# Swapping residues in a minibinder against a Pseudomonas transmembrane protein

The target is a transmembrane protein from Pseudomonas, possibly just one domain of it.

Target sequence: MNLSRVVCLLAMLTVTGHVFAQTSSCPKPADIKQYRMDKGGYHYVADGPLDQKWAGENETAKELRMASLEFTAANYKPINDERNSMPAVICDYSGAGDDAVRLVLKPVHQFSHAPNTFWEANYCKANDNLKCMFNHQ

Starting binder: NDDPDSFWSYLFSDDYDRAILQAMEAFRLFKEYRESGDEAIREELLAEIREMTEDDLRVLELFAYAEGDLPDEVREEIEEAKAQ

Here is the predicted structure of the unmutated complex.
């Protein structure tokens, strides 16, 4: 009996068993955390699917008024040219004054529109993050 | 943010893409160690952290912040690795 052949069969089974579509959305504004960097500035993070994390930055070095943030849009970025080796989703938020943050989740494999959403090609404009849900693996 | 040296530009770089893969693996080990107390998992986690670059460690720290805590042992190892 050859243990190598048994291991190969198990490997094939595990590969096929991990091809499940999941539905995700951009984080709710309330779930975004603001993290102060050691050298100044602020980074932003939220829990994502599959133990992934959303990560982001604002355009200014100042602390955002996080309670004022509202979702505004999502964008899918496929693998493209030499500069983007992973497909990604970008989420945009605006707040009071000029407060704004963008979050990115990567990788996002096998992206497709979820039903009953406002996606048009790779762009989704909505004030409700649940209208920009997407399927992925 | 259009500044090529900004954190946003970094999030679309090959360095970040490598860093998130490293940080996700370490974060998975951290969660397993927290749940099991298994010394072998702890040793694997610390070995992974010691091999991380400064960028990998920043991403790991940011992702661990999302979870709401970062054990002192892990923070100490991250700081020691950054000093190298």

Nothing here is measured: every structure and outcome is a computed prediction.

## S6G and E67M

Variant S6G/E67M is predicted to bind about as well as the starting design. Binder Ser6 only grazes target Glu57, so Gly6 has little to lose. Binder Met67 gives up the salt bridge to target Lys53 but removes a negative charge beside target Asp47, which may compensate. The starting sequence remains the working design.

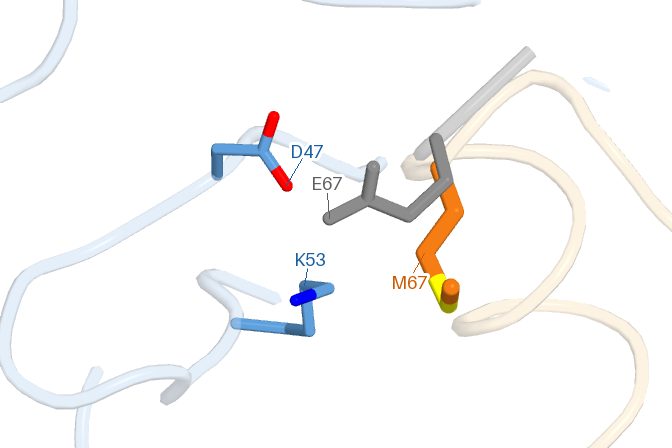
E67M beside target Asp47 and Lys53, with the old side chain gray, the new one orange and target residues blue. In every panel, a dashed line is a polar contact in that particular model; a bond that most other predictions lack is treated as absent in the text.

## L11V and E67D

The L11V/E67D substitution reduces predicted affinity. In the binder's first helix, Leu11 covers target Ala55, Gly56 and Val104; the shorter valine reaches only Val104. Binder Asp67 keeps glutamate's charge contacts, so lost packing is the likelier cause, although the whole binder also shifts.

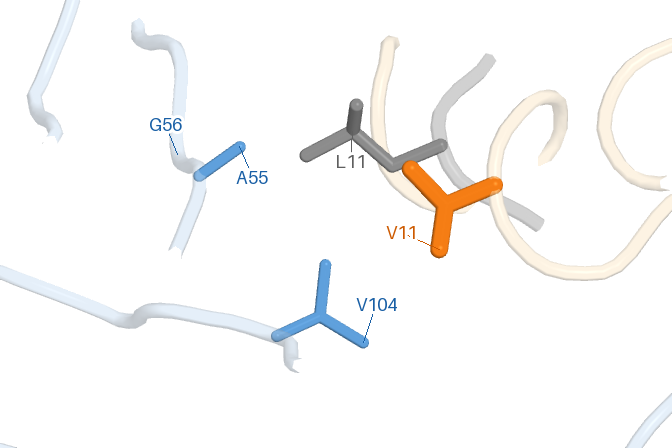
L11V with target Ala55, Gly56 and Val104.

## I20K and F63N

The I20K/F63N mutant is expected to bind far less avidly than the working design. Binder Ile20 normally rests against target Met86 and Lys106, and binder Phe63 against target Lys53. Polar replacements may suit methionine and the lysines' hydrocarbon stems poorly, but there is no reliable bound structure to inspect.

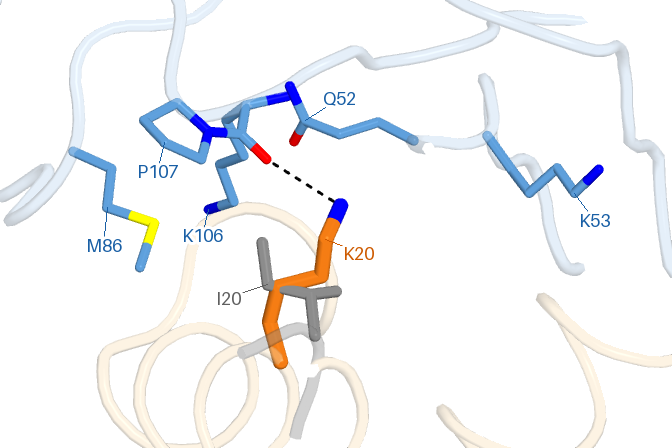
I20K near target Gln52, Met86 and Lys106.

## I20E and E61Y

Under I20E/E61Y, the modelled interface becomes much weaker. Charge again replaces the binder's hydrophobic Ile20, while binder Glu61, which hydrogen-bonds to target Tyr35, becomes a bulky aromatic. The mutant cannot be placed with confidence, and either swap could be responsible.

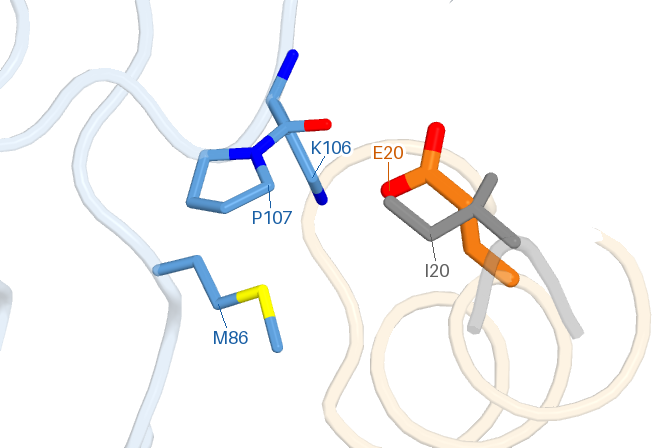
I20E with target Met86, Lys106 and Pro107.

## D17Y and Y65M

With D17Y/Y65M, affinity is predicted to drop sharply. Binder Asp17 normally touches target Met86 and pairs with target Lys106, a salt bridge tyrosine cannot make. Binder Tyr65 lies against target Lys33 and Tyr35 and hydrogen-bonds to the Gln34 backbone. Where the replacements sit is uncertain.

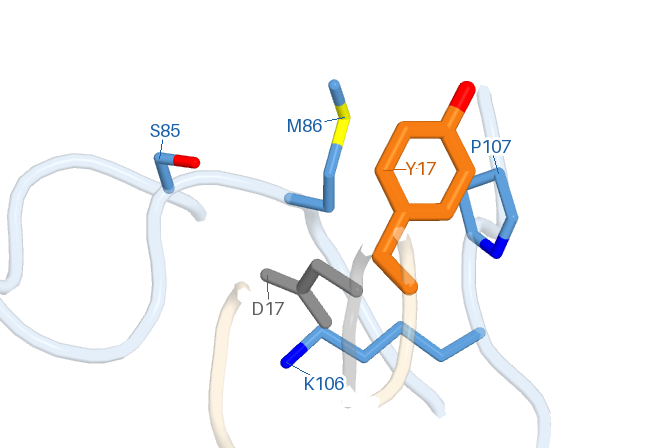
D17Y near target Ser85, Met86 and Lys106.

## L11Y and E67T

Variant L11Y/E67T is predicted to be an improved binder. Binder Tyr11 spreads across target His43, Ala55, Gly56 and Glu57 and hydrogen-bonds to His43. Binder Thr67 loses both the bridge to target Lys53 and the like-charge pairing with target Asp47. Elsewhere, binder Pro4 gains contact with target Asn75 and Arg102, and binder Asp5 with target Lys77.

A broad ring plausibly suits the shallow surface over alanine and glycine, though neither swap is tested alone. Both enter the working design.

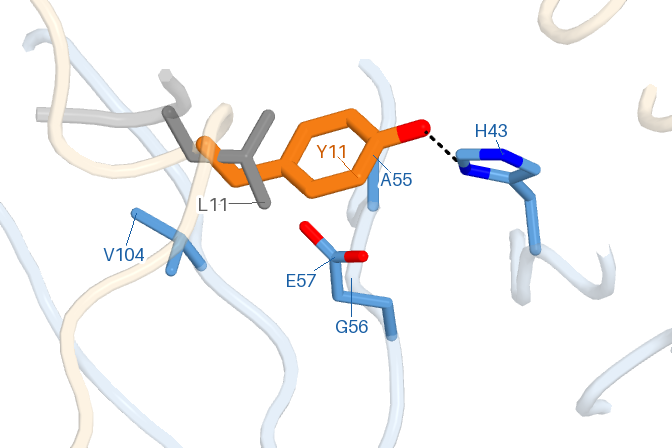
L11Y with target His43, Ala55, Gly56 and Glu57.

## Y11F and Y65R

The Y11F/Y65R substitution lowers computed affinity. Binder Phe11 still covers target Ala55 through Glu57 but lacks the hydroxyl that bonds to His43. Binder Arg65 holds on to target Tyr35 while losing Lys33 and Gln34. Either loss could matter.

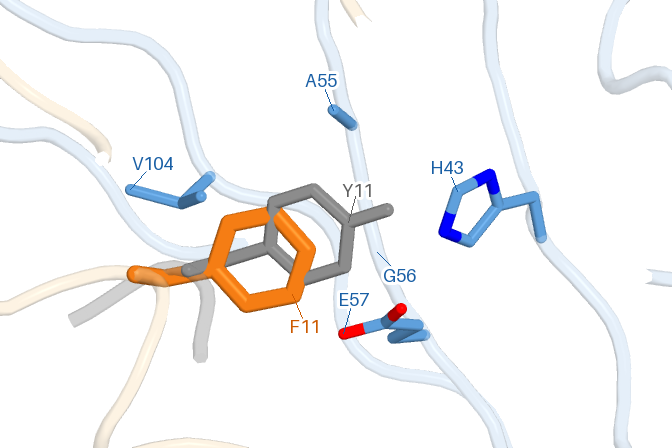
Y11F beside target His43, Ala55, Gly56 and Glu57.

## Y11L and F63Y

The Y11L/F63Y mutant is expected to bind less avidly than the working design. The binder shifts, and its Leu11 side chain touches only target Val104. Binder Tyr63 meets target Lys53 just as phenylalanine does, which suggests the missing ring at position 11 is the larger cost.

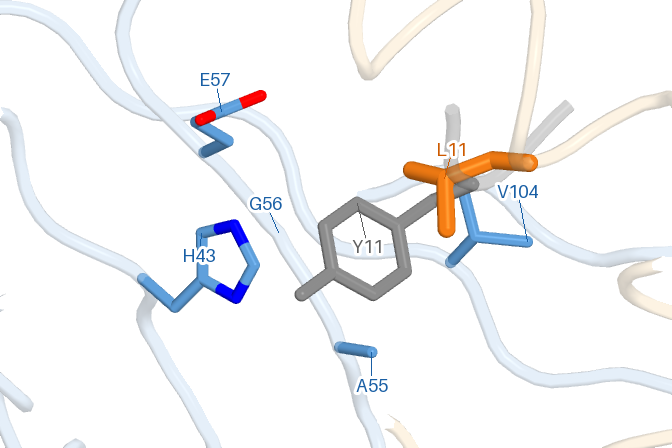
Y11L with target His43, Gly56 and Val104.

## D5S and F27L

Under D5S/F27L, the predicted interface becomes stronger. In the binder's opening loop, Ser5 surrenders the salt bridge to target Lys77 and merely brushes Lys77 and Arg102. Binder Phe27, in helix 2, has no steady target contact by this stage, nor does Leu27. The contacts don't explain the gain, but both swaps carry forward.

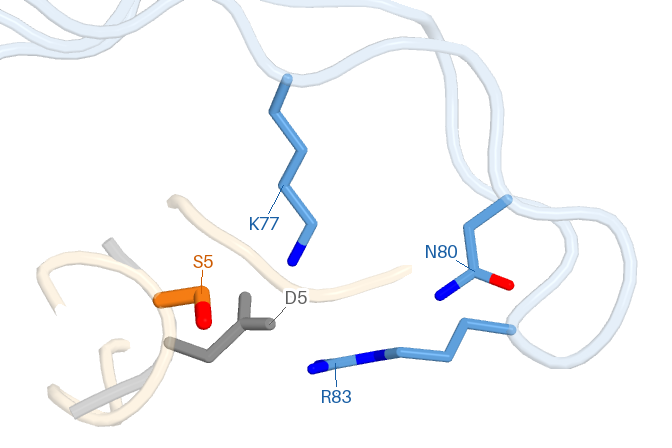
D5S near target Lys77, Asn80 and Arg83.

## Y10R and L62M

With Y10R/L62M, affinity is expected to fall steeply. Binder Arg10 loses the backbone hydrogen bond that Tyr10 makes to target Glu57. Binder Leu62 nestles among target Tyr35, Met37, His43 and Val45, whereas methionine touches His43 and Ala55. The binder shifts and its Tyr11 loses contacts too, so the damage appears to spread.

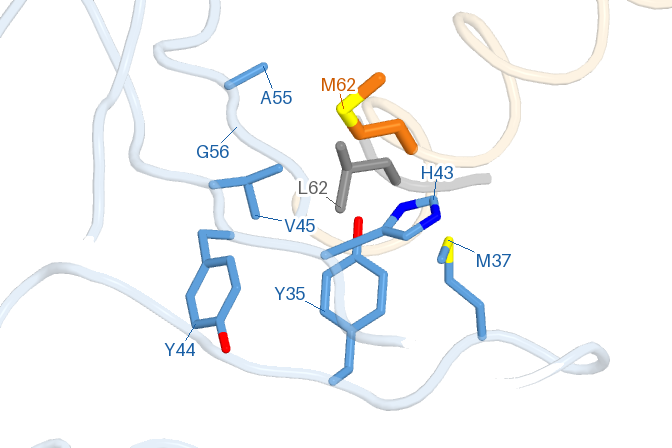
L62M among target Tyr35, Met37, His43, Val45 and Ala55.

## D55S and T67E

Variant D55S/T67E is modelled as an improved binder. Both swaps lie in binder helix 4, where position 55 has no steady target contact before or after. Restoring Glu67 recovers the salt bridge to target Lys53, with packing, despite target Asp47 nearby.

The binder resettles: its Phe7 gains target Glu57 and Ile90, while its Tyr11 leaves target His43. The bridge may help, but designs without it have fared well, so the repositioning may matter as much. Both swaps are kept.

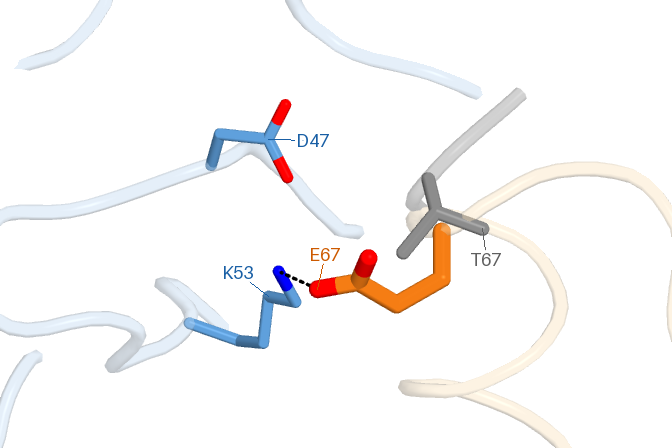
T67E with target Asp47 and Lys53.

## F7M and E61K

The F7M/E61K substitution reduces predicted affinity. Binder Phe7 spans target Glu57, Ile90, Arg102 and Val104; methionine keeps only Arg102. Binder Lys61 hardly reaches target Tyr35, losing glutamate's hydrogen bond. The bond from binder Tyr11 to target His43 returns without rescuing the mutant.

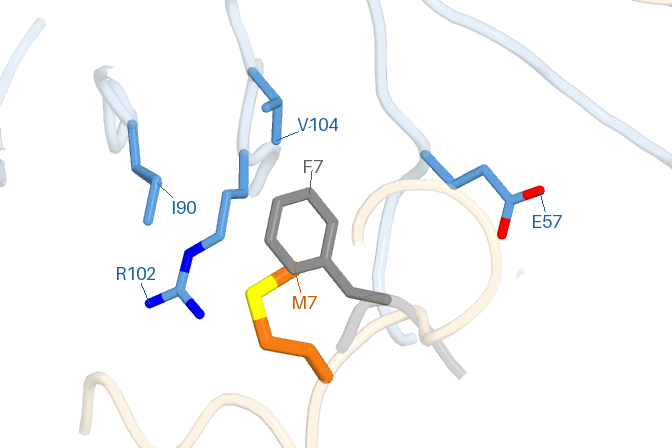
F7M with target Glu57, Ile90, Arg102 and Val104.

## E61M and F63Y

The E61M/F63Y mutant is predicted to bind far less avidly than the working design. Binder Met61 lets go of target Tyr35, while binder Tyr63 stays against target Lys53. The binder shifts, loosening contacts in helix 1. Losing Glu61 is a plausible cause, though F63Y appears in an earlier weaker mutant too.

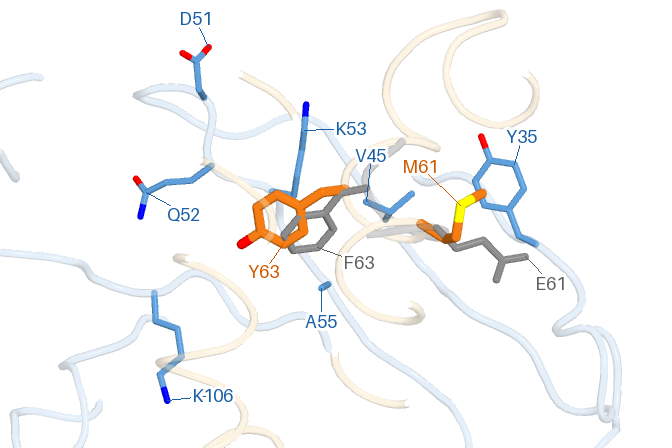
E61M and F63Y near target Tyr35, Val45 and Lys53.

## D17H and R58E

Under D17H/R58E, the computed interface becomes much weaker. Binder His17 keeps target Met86 but loses the salt bridge to Lys106. Binder Glu58 stays against target Met37 and trades a hydrogen bond to the Lys39 backbone for a salt bridge with that lysine. The new pair apparently cannot offset the losses, which include binder Phe7's contacts with target Glu57 and Ile90.

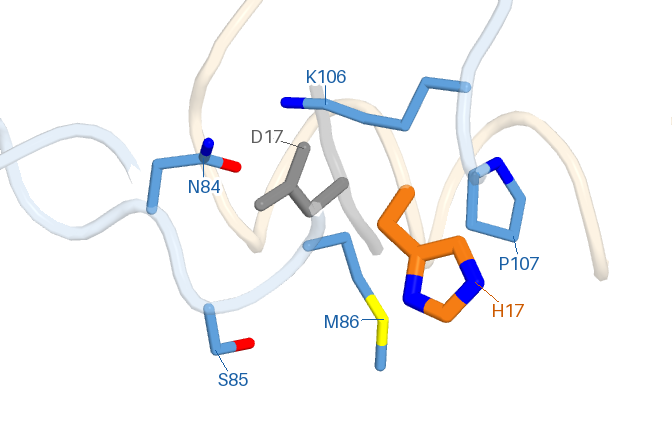
D17H near target Ser85, Met86 and Lys106.

## F12L and L62I

With F12L/L62I, predicted affinity decreases. In the binder loop after helix 1, Phe12 reaches target Lys77, Ala88, Ile90 and Val104; leucine retains only Ile90 and Val104. Binder Ile62 exchanges target Tyr35 for Met37 as the binder moves. Both swaps stay hydrophobic, so shape probably matters here.

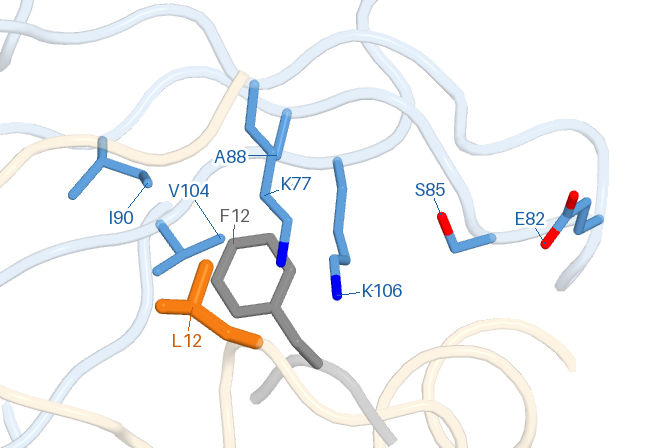
F12L with target Lys77, Ala88, Ile90 and Val104.

## F7S and Y16W

Variant F7S/Y16W is predicted to be a compromised binder. Binder Ser7 hydrogen-bonds to target Glu57 but abandons the ring's packing against Ile90, Arg102 and Val104. Binder Trp16 keeps target Lys106 and adds Ala55, seemingly too little to compensate.

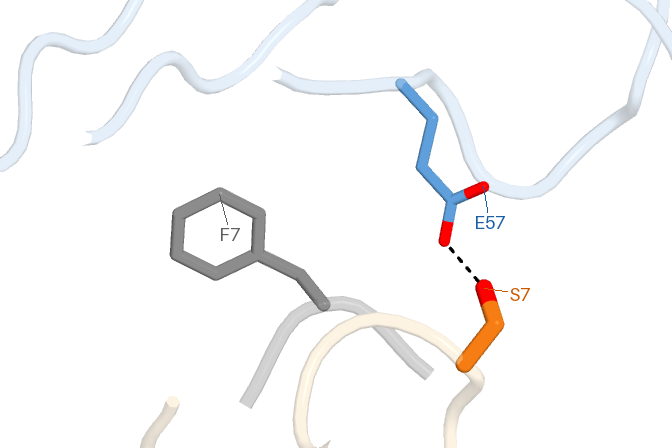
F7S beside target Glu57, with the old binder laid onto the new pose.

## D14F and E61R

The D14F/E61R substitution greatly reduces modelled affinity. Binder Phe14 finds target Asn84, where aspartate has no steady partner. Binder Arg61 only skims target Tyr35, and binder Phe7, Tyr11 and Tyr16 also lose contacts. Again, this suggests that Glu61 helps seat the binder.

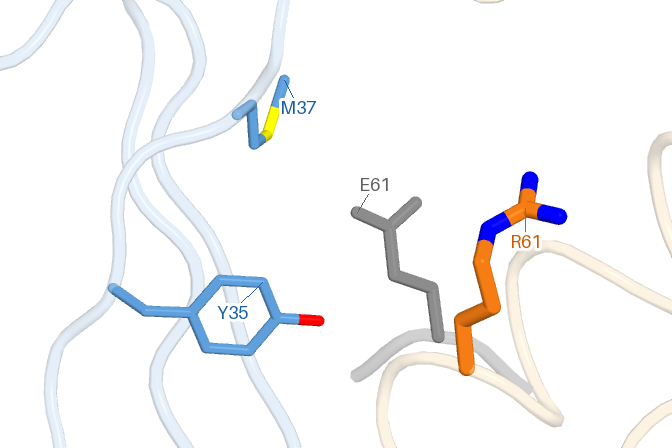
E61R with target Tyr35 and Met37.

## What this target wants from a binder

The best design carries D5S, L11Y, F27L and D55S, with position 67 back at glutamate. It is predicted to bind far better than the start, with a confidently modelled interface.

Final binder: NDDPSSFWSYYFSDDYDRAILQAMEALRLFKEYRESGDEAIREELLAEIREMTESDLRVLELFAYAEGDLPDEVREEIEEAKAQ

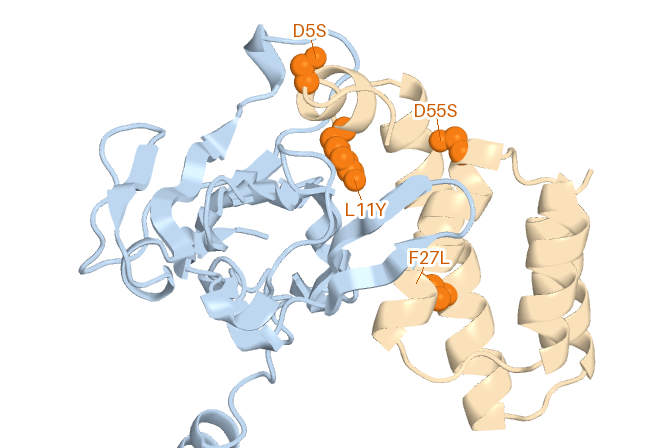
The final complex, with the target pale blue, the binder pale orange and side chains that differ from the start as orange spheres.

Every mutant pairs two swaps, so preferences at single positions are inferences. The predictions favor aromatic rings over the target's strands: binder Phe7 and Phe12 on target Ile90 and Val104, and binder Tyr11 across target Ala55 to Glu57. That tyrosine's bond to target His43 appears dispensable.

In helix 2, they favor acidic Asp17 and hydrophobic Ile20 against target Met86 and Lys106. In helix 4, they favor Glu61 as a hydrogen-bond partner for target Tyr35, with binder Leu62 and Tyr65 packed around it and binder Phe63 on target Lys53. Binder position 67 is more tolerant.

The predictions argue against smaller side chains at binder positions 7, 11 and 12, charge at 20, reshaping Leu62, and replacing Asp17 or Glu61.